# Mutating a helical minibinder against a halocyanin domain

The surface covered by the binder is built mostly from loops, with a short stretch of helix beside them. It belongs to a halocyanin domain-containing protein from Halobacteria, and it offers an aromatic ring, a proline, several serines and a few charged side chains. The binder has 64 residues and forms two helices. Every structure and outcome here is a computational prediction, and none comes from an experiment.

Target sequence: MTEKATNYSRRTVVRTVGTMAATVGLAGCIGGTGTNGGGTKDPDESYVEDEPDYGGWFEGANNYNGTVDRREQDEVTVQVGAGSRGMAFAPASVMVSSGTTIVWEWTGRGSSHNVAARGGTFKSEFTGSEGHTFEYTLENSGIYKYVCEPHESSGMKGAVVVDESE

Starting binder: SRRRRFNDADLIERMFMEEFRDMQRFFRRLLRENGGDPKQIELIRKDMRDTLEEYREFRREQQQ

Folding the sequences together gives this model.
């Protein structure tokens, strides 16, 4: 339900985003070397050991702290509208095996979003509906960078890495 | 920026301006693509209005 006694108004998002944007902005200026997203890895997550080279793609990105390893799964869910500001993909980057279906699932937070791949490999509709899903199955190895188009400068970026498979 | 002008208000203002620019660019793209999907146009217009209202609230808070 849209108003569950929690203040999900854009005013709440603004205060949170403002704080995070200030941090992200400084990290972007300072921390090209500070880490993936300048933050701390989640000790309960499984990260790839050999981090892919994204060529600076995740500079300024929300929620990037490394590439999450999901190669053991046939279907992987990525939240659209994650984080306290709703301006993130969660996980921001994930490594999968060839043939894995990625299910992007909208949280309903952070206004409306889409998922649009650089190069046009996949593109979802633009919506804010909680529980909406967009699915795409990736076969060919490589790095698939994507954004929420109206929120790219706000740090809403992601990637799916399809590991080499014979 | 100017010499010692690091304050949270300036960074937040810049964030709003970048967000507006992204939304305006996306809006123009939607319009060019066969006249745009009316539902998507309405969604982005609502998002822009809501963001503008949040920006106005931010500005009012800076004047205290």
């Amino acid at each position: 339900m849209t108003e569950k006694a929690t203040n999900y108004s854009r005013r709440t998002v603004v205060r949170t985003v403002g704080t995070m944007a200030a941090t992200v902005g400084l990290a972007g200026c300072i921390g090209g070397t500070g880490t993936n997203g300048g933050g701390t890895k989640d000790p309960d997550e499984s990260y790839v050991e050999d981090e892919p080279d994204y060529g600076g793609w995740f500079e300024g990105a929300n929620n990037y702290n490394g590439t999450v390893d999901r190669r053991e799964q046939d279907e992987v869910t990525v939240q659209v509208g994650a984080g306290s500001r709703g301006m993130a993909f969660a996980p921001a980057s994930v490594m999968v095996s060839s043939g894995t279906t990625i299910v992007w699932e909208w949280t309903g937070r952070g206004s409306s979003h889409n998922v649009a791949a650089r190069g046009g490999t996949f593109k979802s509709e633009f919506t804010g509906s909680e529980g909406h899903t967009f699915e795409y199955t990736l076969e060919n190895s490589g790095i698939y960078k994507y954004v929420c188009e109206p929120h790219e400068s706000s740090g809403m970026k992601g990637a799916v890495v399809v590991d080499e498979s014979e | 920026s100017r010499r010692r002008r690091f304050n949270d208000a300036d960074l937040i203002e810049r964030m709003f301006m970048e967000e507006f620019r992204d939304m305006q660019r996306f809006f123009r793209r939607l319009l060019r693509e066969n006249g745009g999907d009316p539902k998507q146009i309405e969604l982005i217009r609502k998002d822009m209005r809501d963001t503008l209202e949040e920006y106005r609230e931010f500005r009012r808070e800076q004047q205290q």

In the starting model, the binder's first helix places Asp22 against target Pro150, Glu152 and Ser153, and Phe26 against target Phe126, Glu149 and Pro150. Binder Arg29 forms a salt bridge with target Glu149. From the second helix, Gln40, Leu43 and Ile44 gather around target Phe126, Asp47 hydrogen-bonds to target Ser111 and Ser112, and Glu54 reaches target Arg11.

Each mutant is made from, and compared with, the parent sequence, meaning the best design so far. All mutations are in the binder.

## Arg4 to Gly and Gln40 to Glu

Together these mutations are expected to help. Gln40, in the second helix, rests against target Phe126. Glu40 keeps that contact in a shifted pose and adds a hydrogen bond to the same residue's backbone, plausibly because a carboxylate is a good acceptor. Binder Asp47 trades a hydrogen bond to target Ser111 for one to Ser112. Position 4, in the N-terminal loop, has no lasting contact before or after, but its share of the gain cannot be separated out. The mutant becomes the parent sequence.

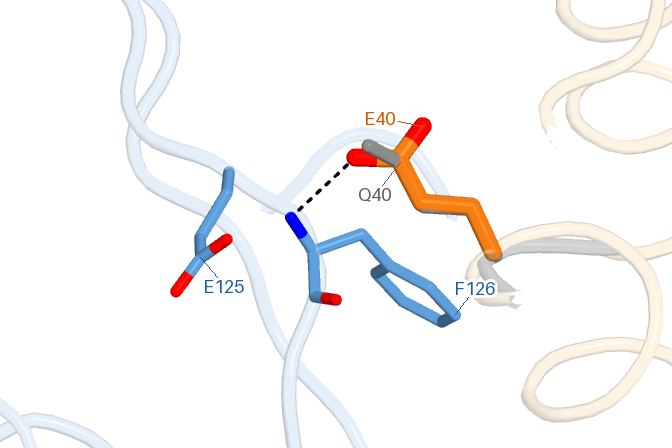
Gln40 to Glu near target Glu125 and Phe126, with the old side chain gray, the new one orange and target residues blue. Each close-up shows one of several predicted models, with close polar atoms joined by dashes; the text follows the consensus of the predictions, so the two can differ.

## Asp22 to Gln and Phe26 to Gln

This pair is expected to hurt badly. In the parent, Asp22 lies against target Pro150 and hydrogen-bonds to Ser153, while Phe26 fits among target Phe126, Glu149 and Pro150. With two glutamines, the first helix loses both a short charged acceptor and a nonpolar ring, and no reliable pose emerges. Either loss could be responsible. The parent sequence stands.

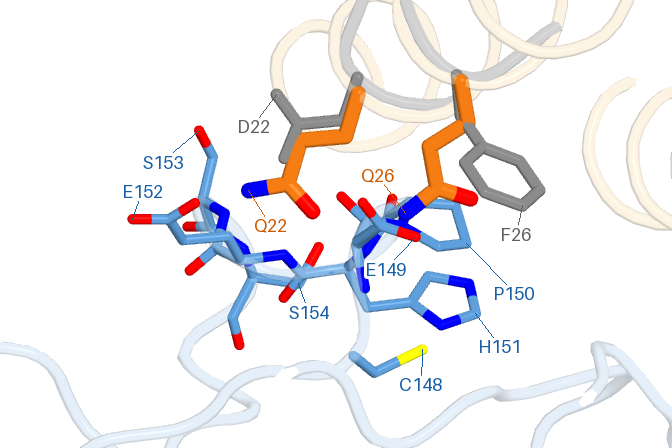
Asp22 to Gln and Phe26 to Gln, laid onto the parent's pose beside target residues Cys148 to Ser154.

## Glu18 to Lys, Glu19 to Met and Asp47 to Lys

A large loss is expected from these three mutations. In the parent, Glu18 grazes target Ser153, Glu19 leans on target His151, and Asp47 contacts target Ser111 and hydrogen-bonds to Ser112. Lysine cannot accept hydrogen bonds as aspartate does, and the three changes make the binder much more positive. Either effect might explain why the mutant cannot be placed with confidence. It is set aside.

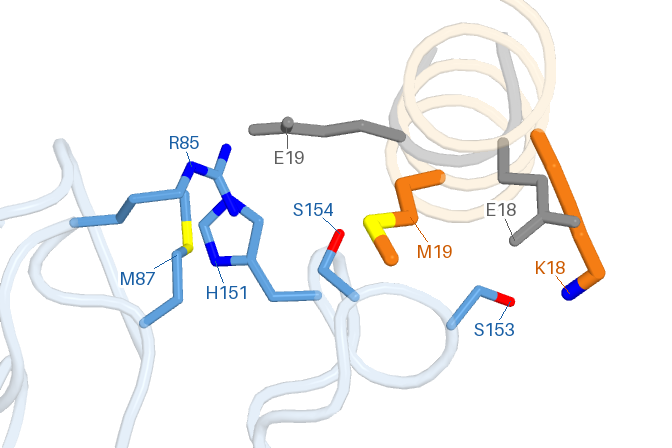
Glu18 to Lys and Glu19 to Met, laid onto the parent's pose near target Arg85, Met87, His151, Ser153 and Ser154.

## Arg5 to Pro and Arg29 to Lys

This mutant is expected to help binding. Lys29 preserves the salt bridge from the first helix to target Glu149, although the shifted pose brings it near the like charge of target Lys123. Neither residue at position 5 holds a contact, so the contacts do not explain the gain. Proline may usefully restrict the N-terminal loop. Both mutations enter the parent sequence.

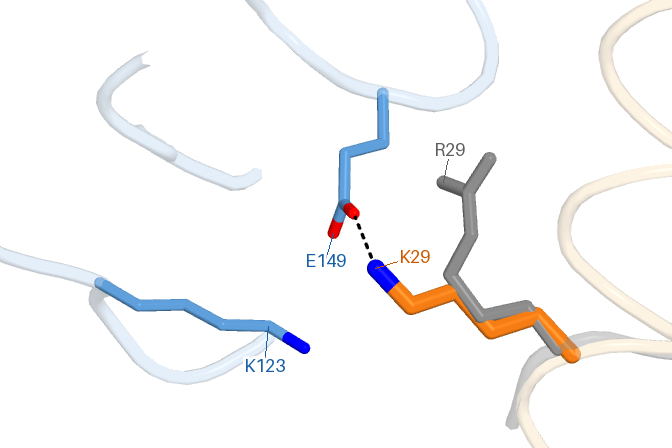
Arg29 to Lys near target Lys123 and Glu149, with the old binder laid onto the new pose.

## Phe26 to Ala and Glu54 to Asp

These changes are expected to hurt severely. Alanine removes the ring that bridges target Phe126, Glu149 and Pro150, and no dependable pose remains. Glu54, in the second helix, has no persistent contact in this parent, so the lost ring is the likelier cause. Neither change is kept.

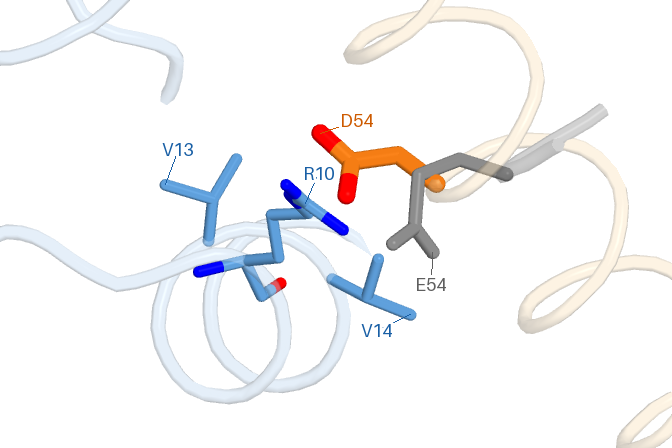
Glu54 to Asp near target Arg10, Val13 and Val14.

## Phe16 to His and Phe58 to Trp

The pair is expected to do serious harm. Phe16, in the first helix, only brushes target Arg15, and Phe58, in the second, has no stable contact, yet the mutant has no trustworthy pose. The interface offers little explanation, though these rings might support the binder's own fold. The parent sequence is retained.

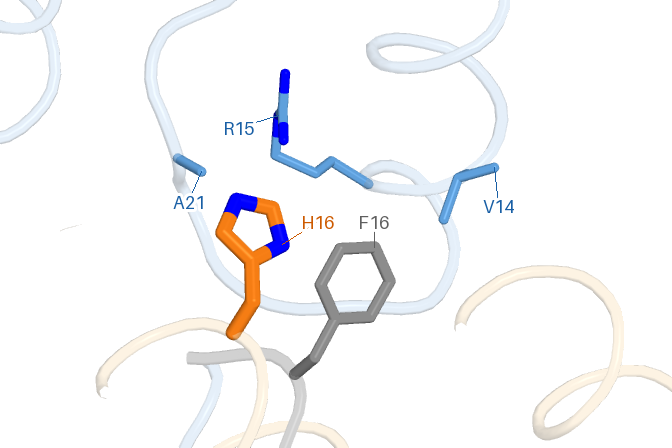
Phe16 to His, laid onto the parent's pose near target Val14, Arg15 and Ala21.

## Met15 to Tyr and Glu19 to Thr

These first-helix mutations are expected to make little difference. Met15 has no regular partner, whereas Tyr15 lies against target Val17, Met20 and Ser154 and hydrogen-bonds to Arg85. Thr19 replaces glutamate's glancing contacts with a hydrogen bond to target Ser154. The pose shifts, and binder Glu54 meets target Val13. Added contacts evidently need not improve a prediction, and the parent sequence is unchanged.

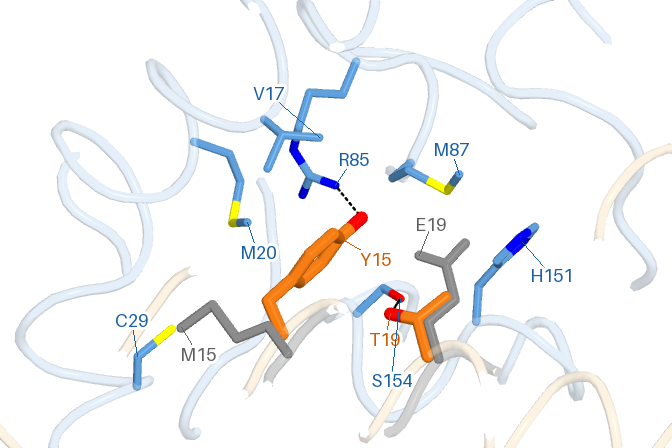
Met15 to Tyr and Glu19 to Thr among target Val17, Met20, Cys29, Arg85, Met87, His151 and Ser154.

## Phe58 to Arg

On its own, this mutation is expected to hurt greatly. Neither side chain holds on to the target, but the binder adopts a different pose. Since tryptophan here also accompanies a large loss, phenylalanine may have a particular role in packing the helices, which the target contacts cannot confirm. Phe58 stays.

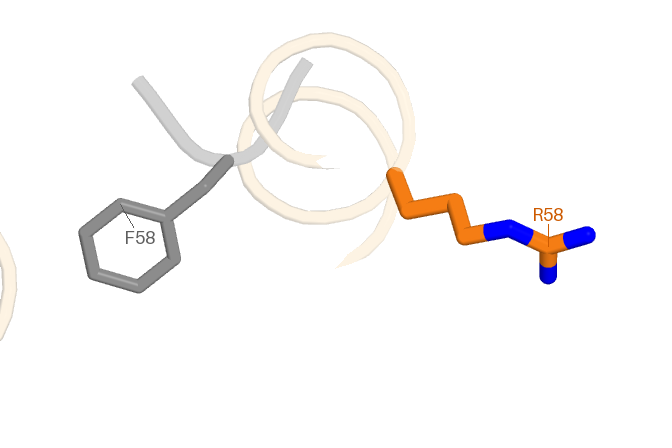
Phe58 to Arg, with the old binder laid onto the new pose and no target residue close enough to draw.

## Ile12 to Ala, Glu19 to Thr and Lys29 to Arg

The combination is expected to help. Thr19 again hydrogen-bonds to target Ser154, a natural pairing of two small hydroxyl side chains. Arg29 keeps the bridge to target Glu149 and remains close to Lys123, while position 12 stays clear of the target.

As the pose shifts, binder Met15 settles against target Ser154, Met23 against Pro150 and Leu43 against Ser112, although binder Asp47 loses its hydrogen bonds to Ser112. The new packing may account for the gain, but no single mutation can be credited. All three pass into the parent sequence.

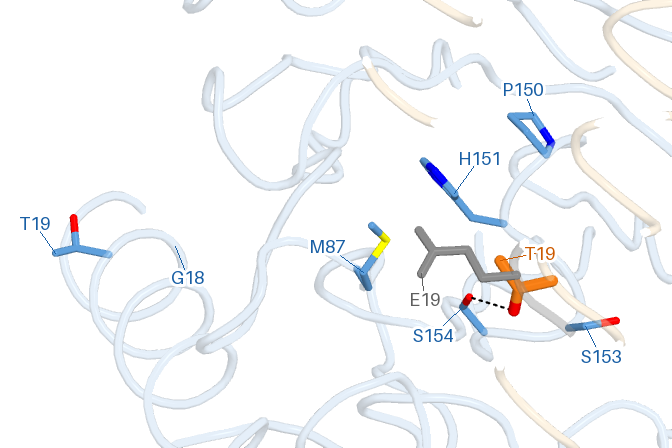
Glu19 to Thr near target Gly18, Thr19, Met87, Pro150, His151, Ser153 and Ser154.

## Arg3 to Tyr

This single mutation is expected to help. Arg3 has no fixed partner, but Tyr3 lies against target Met87 and Ser154, and aromatic rings generally pack well on methionine. In the adjusted pose, binder Arg2 also contacts target Met87 and Gly110 and hydrogen-bonds to the Gly110 backbone. Anchoring the N-terminal loop appears to outweigh the contacts that binder Asp47 gives up with target Ser111 and His151. Tyr3 joins the parent sequence.

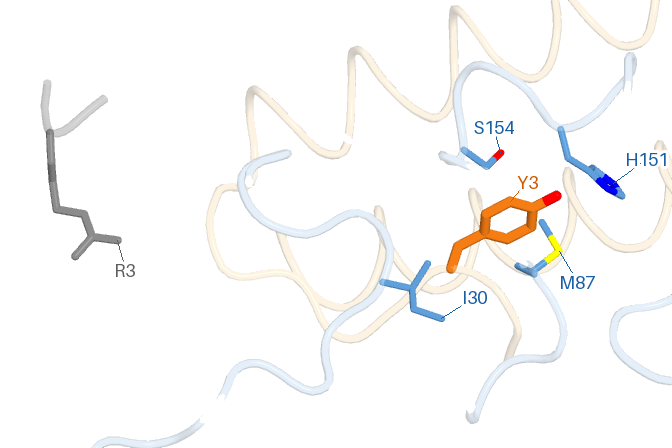
Arg3 to Tyr near target Ile30, Met87, His151 and Ser154, with the old binder laid onto the new pose.

## Leu11 to Ala

This mutation is expected neither to help nor to hurt appreciably. Leu11, in the first helix, touches target Thr33, and the shorter alanine loses that contact, which therefore seems dispensable. The parent sequence keeps leucine.

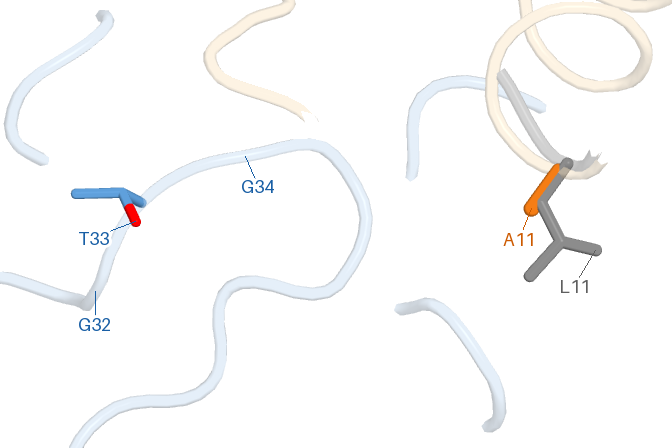
Leu11 to Ala near target Gly32, Thr33 and Gly34.

## Pro5 to Gln and Asn7 to His

These loop mutations are expected to hurt. Pro5 skims target Cys29, Ile30 and Arg85, and Asn7 skims Cys29, but neither replacement finds a partner. The pose shifts, and binder Arg2 lets go of target Met87 and Gly110. The original residues may matter more for the loop's shape than for their own light contacts, and both are retained.

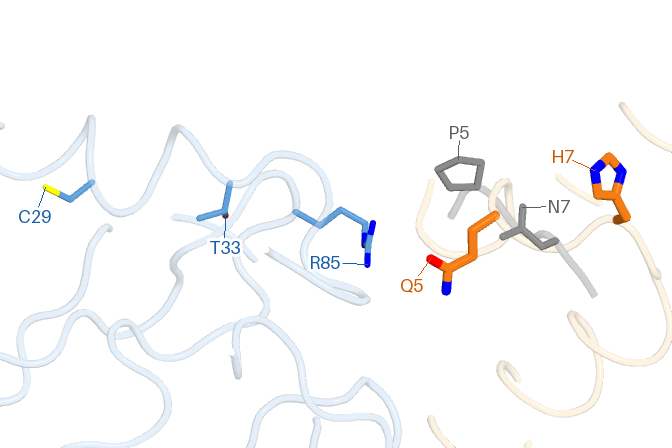
Pro5 to Gln and Asn7 to His near target Cys29, Thr33 and Arg85.

## Phe6 to Tyr and Phe26 to Leu

Here the mutations are expected to hurt a great deal. Leu26 still reaches target Phe126 and Pro150 but misses Glu149, perhaps because it lacks the ring's breadth. Tyr6 loses phenylalanine's faint contact with target Ile30. In the shifted pose, binder Arg2 leaves target Met87 and Gly110, while binder Asp47 regains a hydrogen bond to the backbone of target Ser112. Either mutation could be to blame, and neither is adopted.

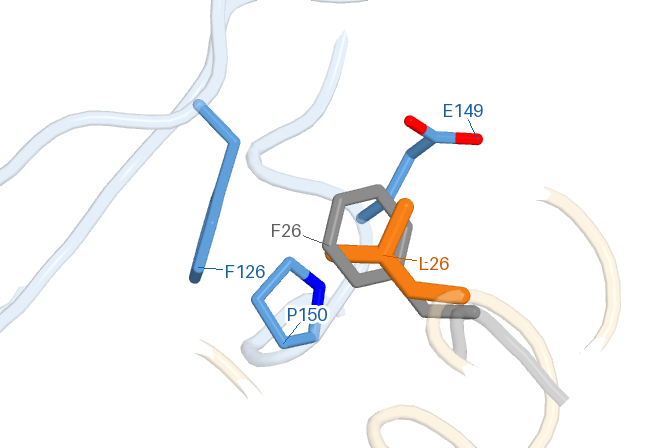
Phe26 to Leu beside target Phe126, Glu149 and Pro150, with the old binder laid onto the new pose.

## Phe26 to Arg

Arginine at this position is expected to be very damaging. Although it might in principle pair with target Glu149, the mutant yields no convincing pose. This isolated change suggests that the space between target Phe126 and Pro150 calls for a broad nonpolar side chain, consistent with the losses that accompany glutamine, alanine and leucine. Phe26 remains.

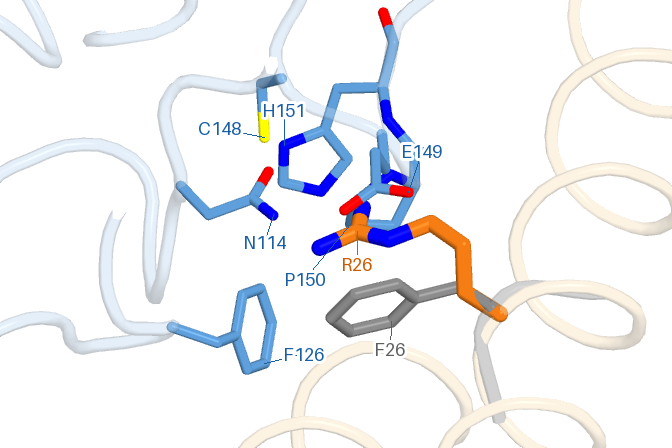
Phe26 to Arg, laid onto the parent's pose among target Asn114, Phe126, Cys148, Glu149, Pro150 and His151.

## Phe6 to Tyr and Glu33 to Trp

This mutant is expected to hurt binding sharply. Glu33, in the loop between the helices, forms a salt bridge with target Lys123, which uncharged tryptophan cannot replace. Tyr6 again misses target Ile30, and binder Arg2 again leaves target Met87 and Gly110. Binder Met15 gains a contact with target Met20, and binder Asp47 a hydrogen bond to target Ser112, without rescuing the shifted pose. The repeated Arg2 loss casts suspicion on Tyr6, though the missing salt bridge may also count. The parent sequence stands.

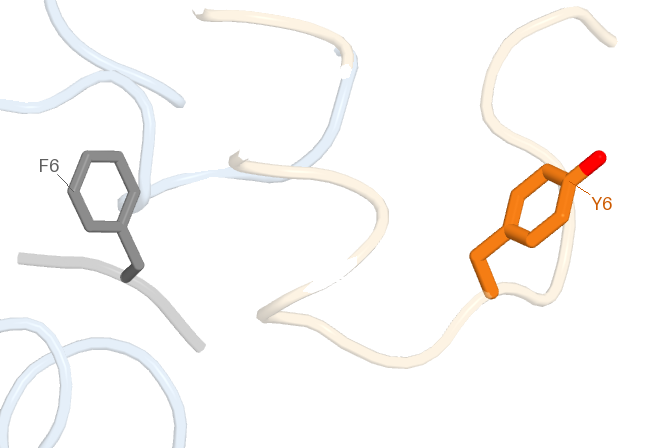
Phe6 to Tyr, with the old binder laid onto the new pose and no target residue within drawing range.

## Gly4 to Asp and Pro5 to Phe

Replacing these neighbors is expected to hurt. The backbone of Gly4 hydrogen-bonds to target Arg85, but neither Asp4 nor Phe5 keeps hold of the target, and binder Arg2 slips from target Met87 and Gly110. New links from binder Asp47 to target Ser111 and from binder Glu54 to target Arg85 do not compensate. Glycine followed by proline may favor a bend that the replacements disturb. Both mutations are dropped.

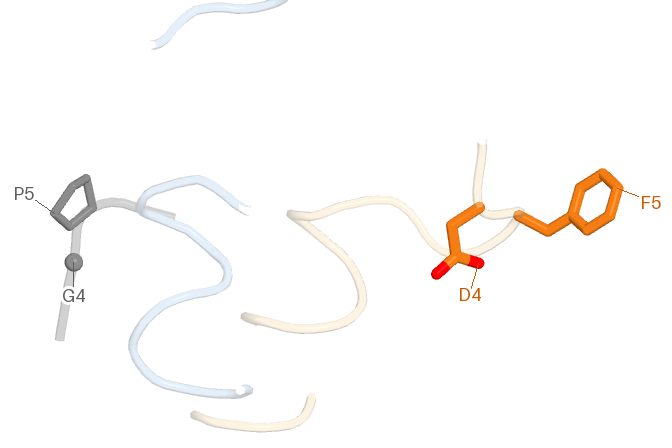
Gly4 to Asp and Pro5 to Phe, with the old binder laid onto the new pose and no target residue near enough to show.

## Ser1 to Ala and Pro5 to Phe

This pair is expected to hurt as well. The pose shifts, the backbone hydrogen bonds from binder positions 1 and 4 to target Arg85 disappear, and binder Arg2 loses target Ser111. Phe5 again finds no partner. Each mutant that replaces Pro5 loosens the loop's contacts, which points to the proline, although it is never replaced alone. The parent sequence is kept.

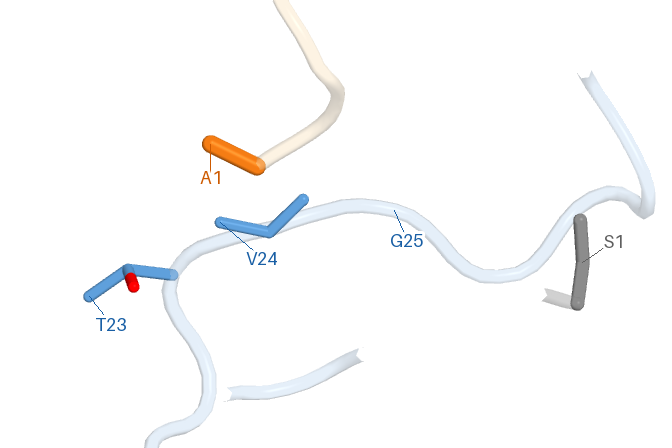
Ser1 to Ala near target Thr23, Val24 and Gly25, with the old binder laid onto the new pose.

## The resulting design

The best design is the mutant that introduces Tyr3. It also carries Gly4, Pro5, Ala12, Thr19 and Glu40, with position 29 back at its original arginine. It is predicted to bind far better than the starting binder, and its interface is modelled with confidence.

Final binder: SRYGPFNDADLAERMFMETFRDMQRFFRRLLRENGGDPKEIELIRKDMRDTLEEYREFRREQQQ

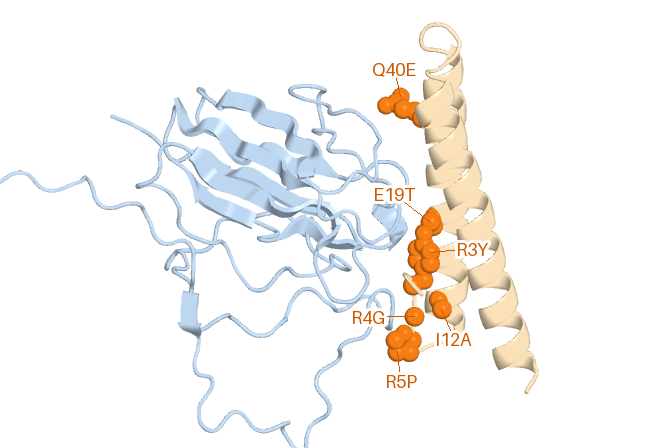
The final complex, with the target pale blue, the binder pale orange and side chains that differ from the start as orange spheres.

## What this target wants from a binder

The predictions favor a nonpolar center on target Phe126 and Pro150, with phenylalanine at binder position 26 supported by Met23, Leu43 and Ile44. Around it they favor hydrogen-bonding side chains: binder Asp22 at target Ser153, Thr19 at Ser154, and Glu40 at the Phe126 backbone. Binder Asp47 ends up bonded to target His151, but its partners vary with the pose. Opposite charges line the rim, with arginine or lysine at binder position 29 facing target Glu149, and binder Glu33 facing target Lys123.

The models also favor an anchored N-terminal loop. Binder Tyr3 covers target Met87, binder Arg2 reaches target Gly110, and the binder backbone meets target Arg85, probably aided by the shape of Gly4 and Pro5.

The clearest changes to avoid are arginine at binder positions 26 and 58, each damaging on its own. Smaller or polar residues at 26, tyrosine at 6, replacement of Pro5 and loss of the acids at 22, 33 or 47 are also disfavored, though only on evidence from combined mutations.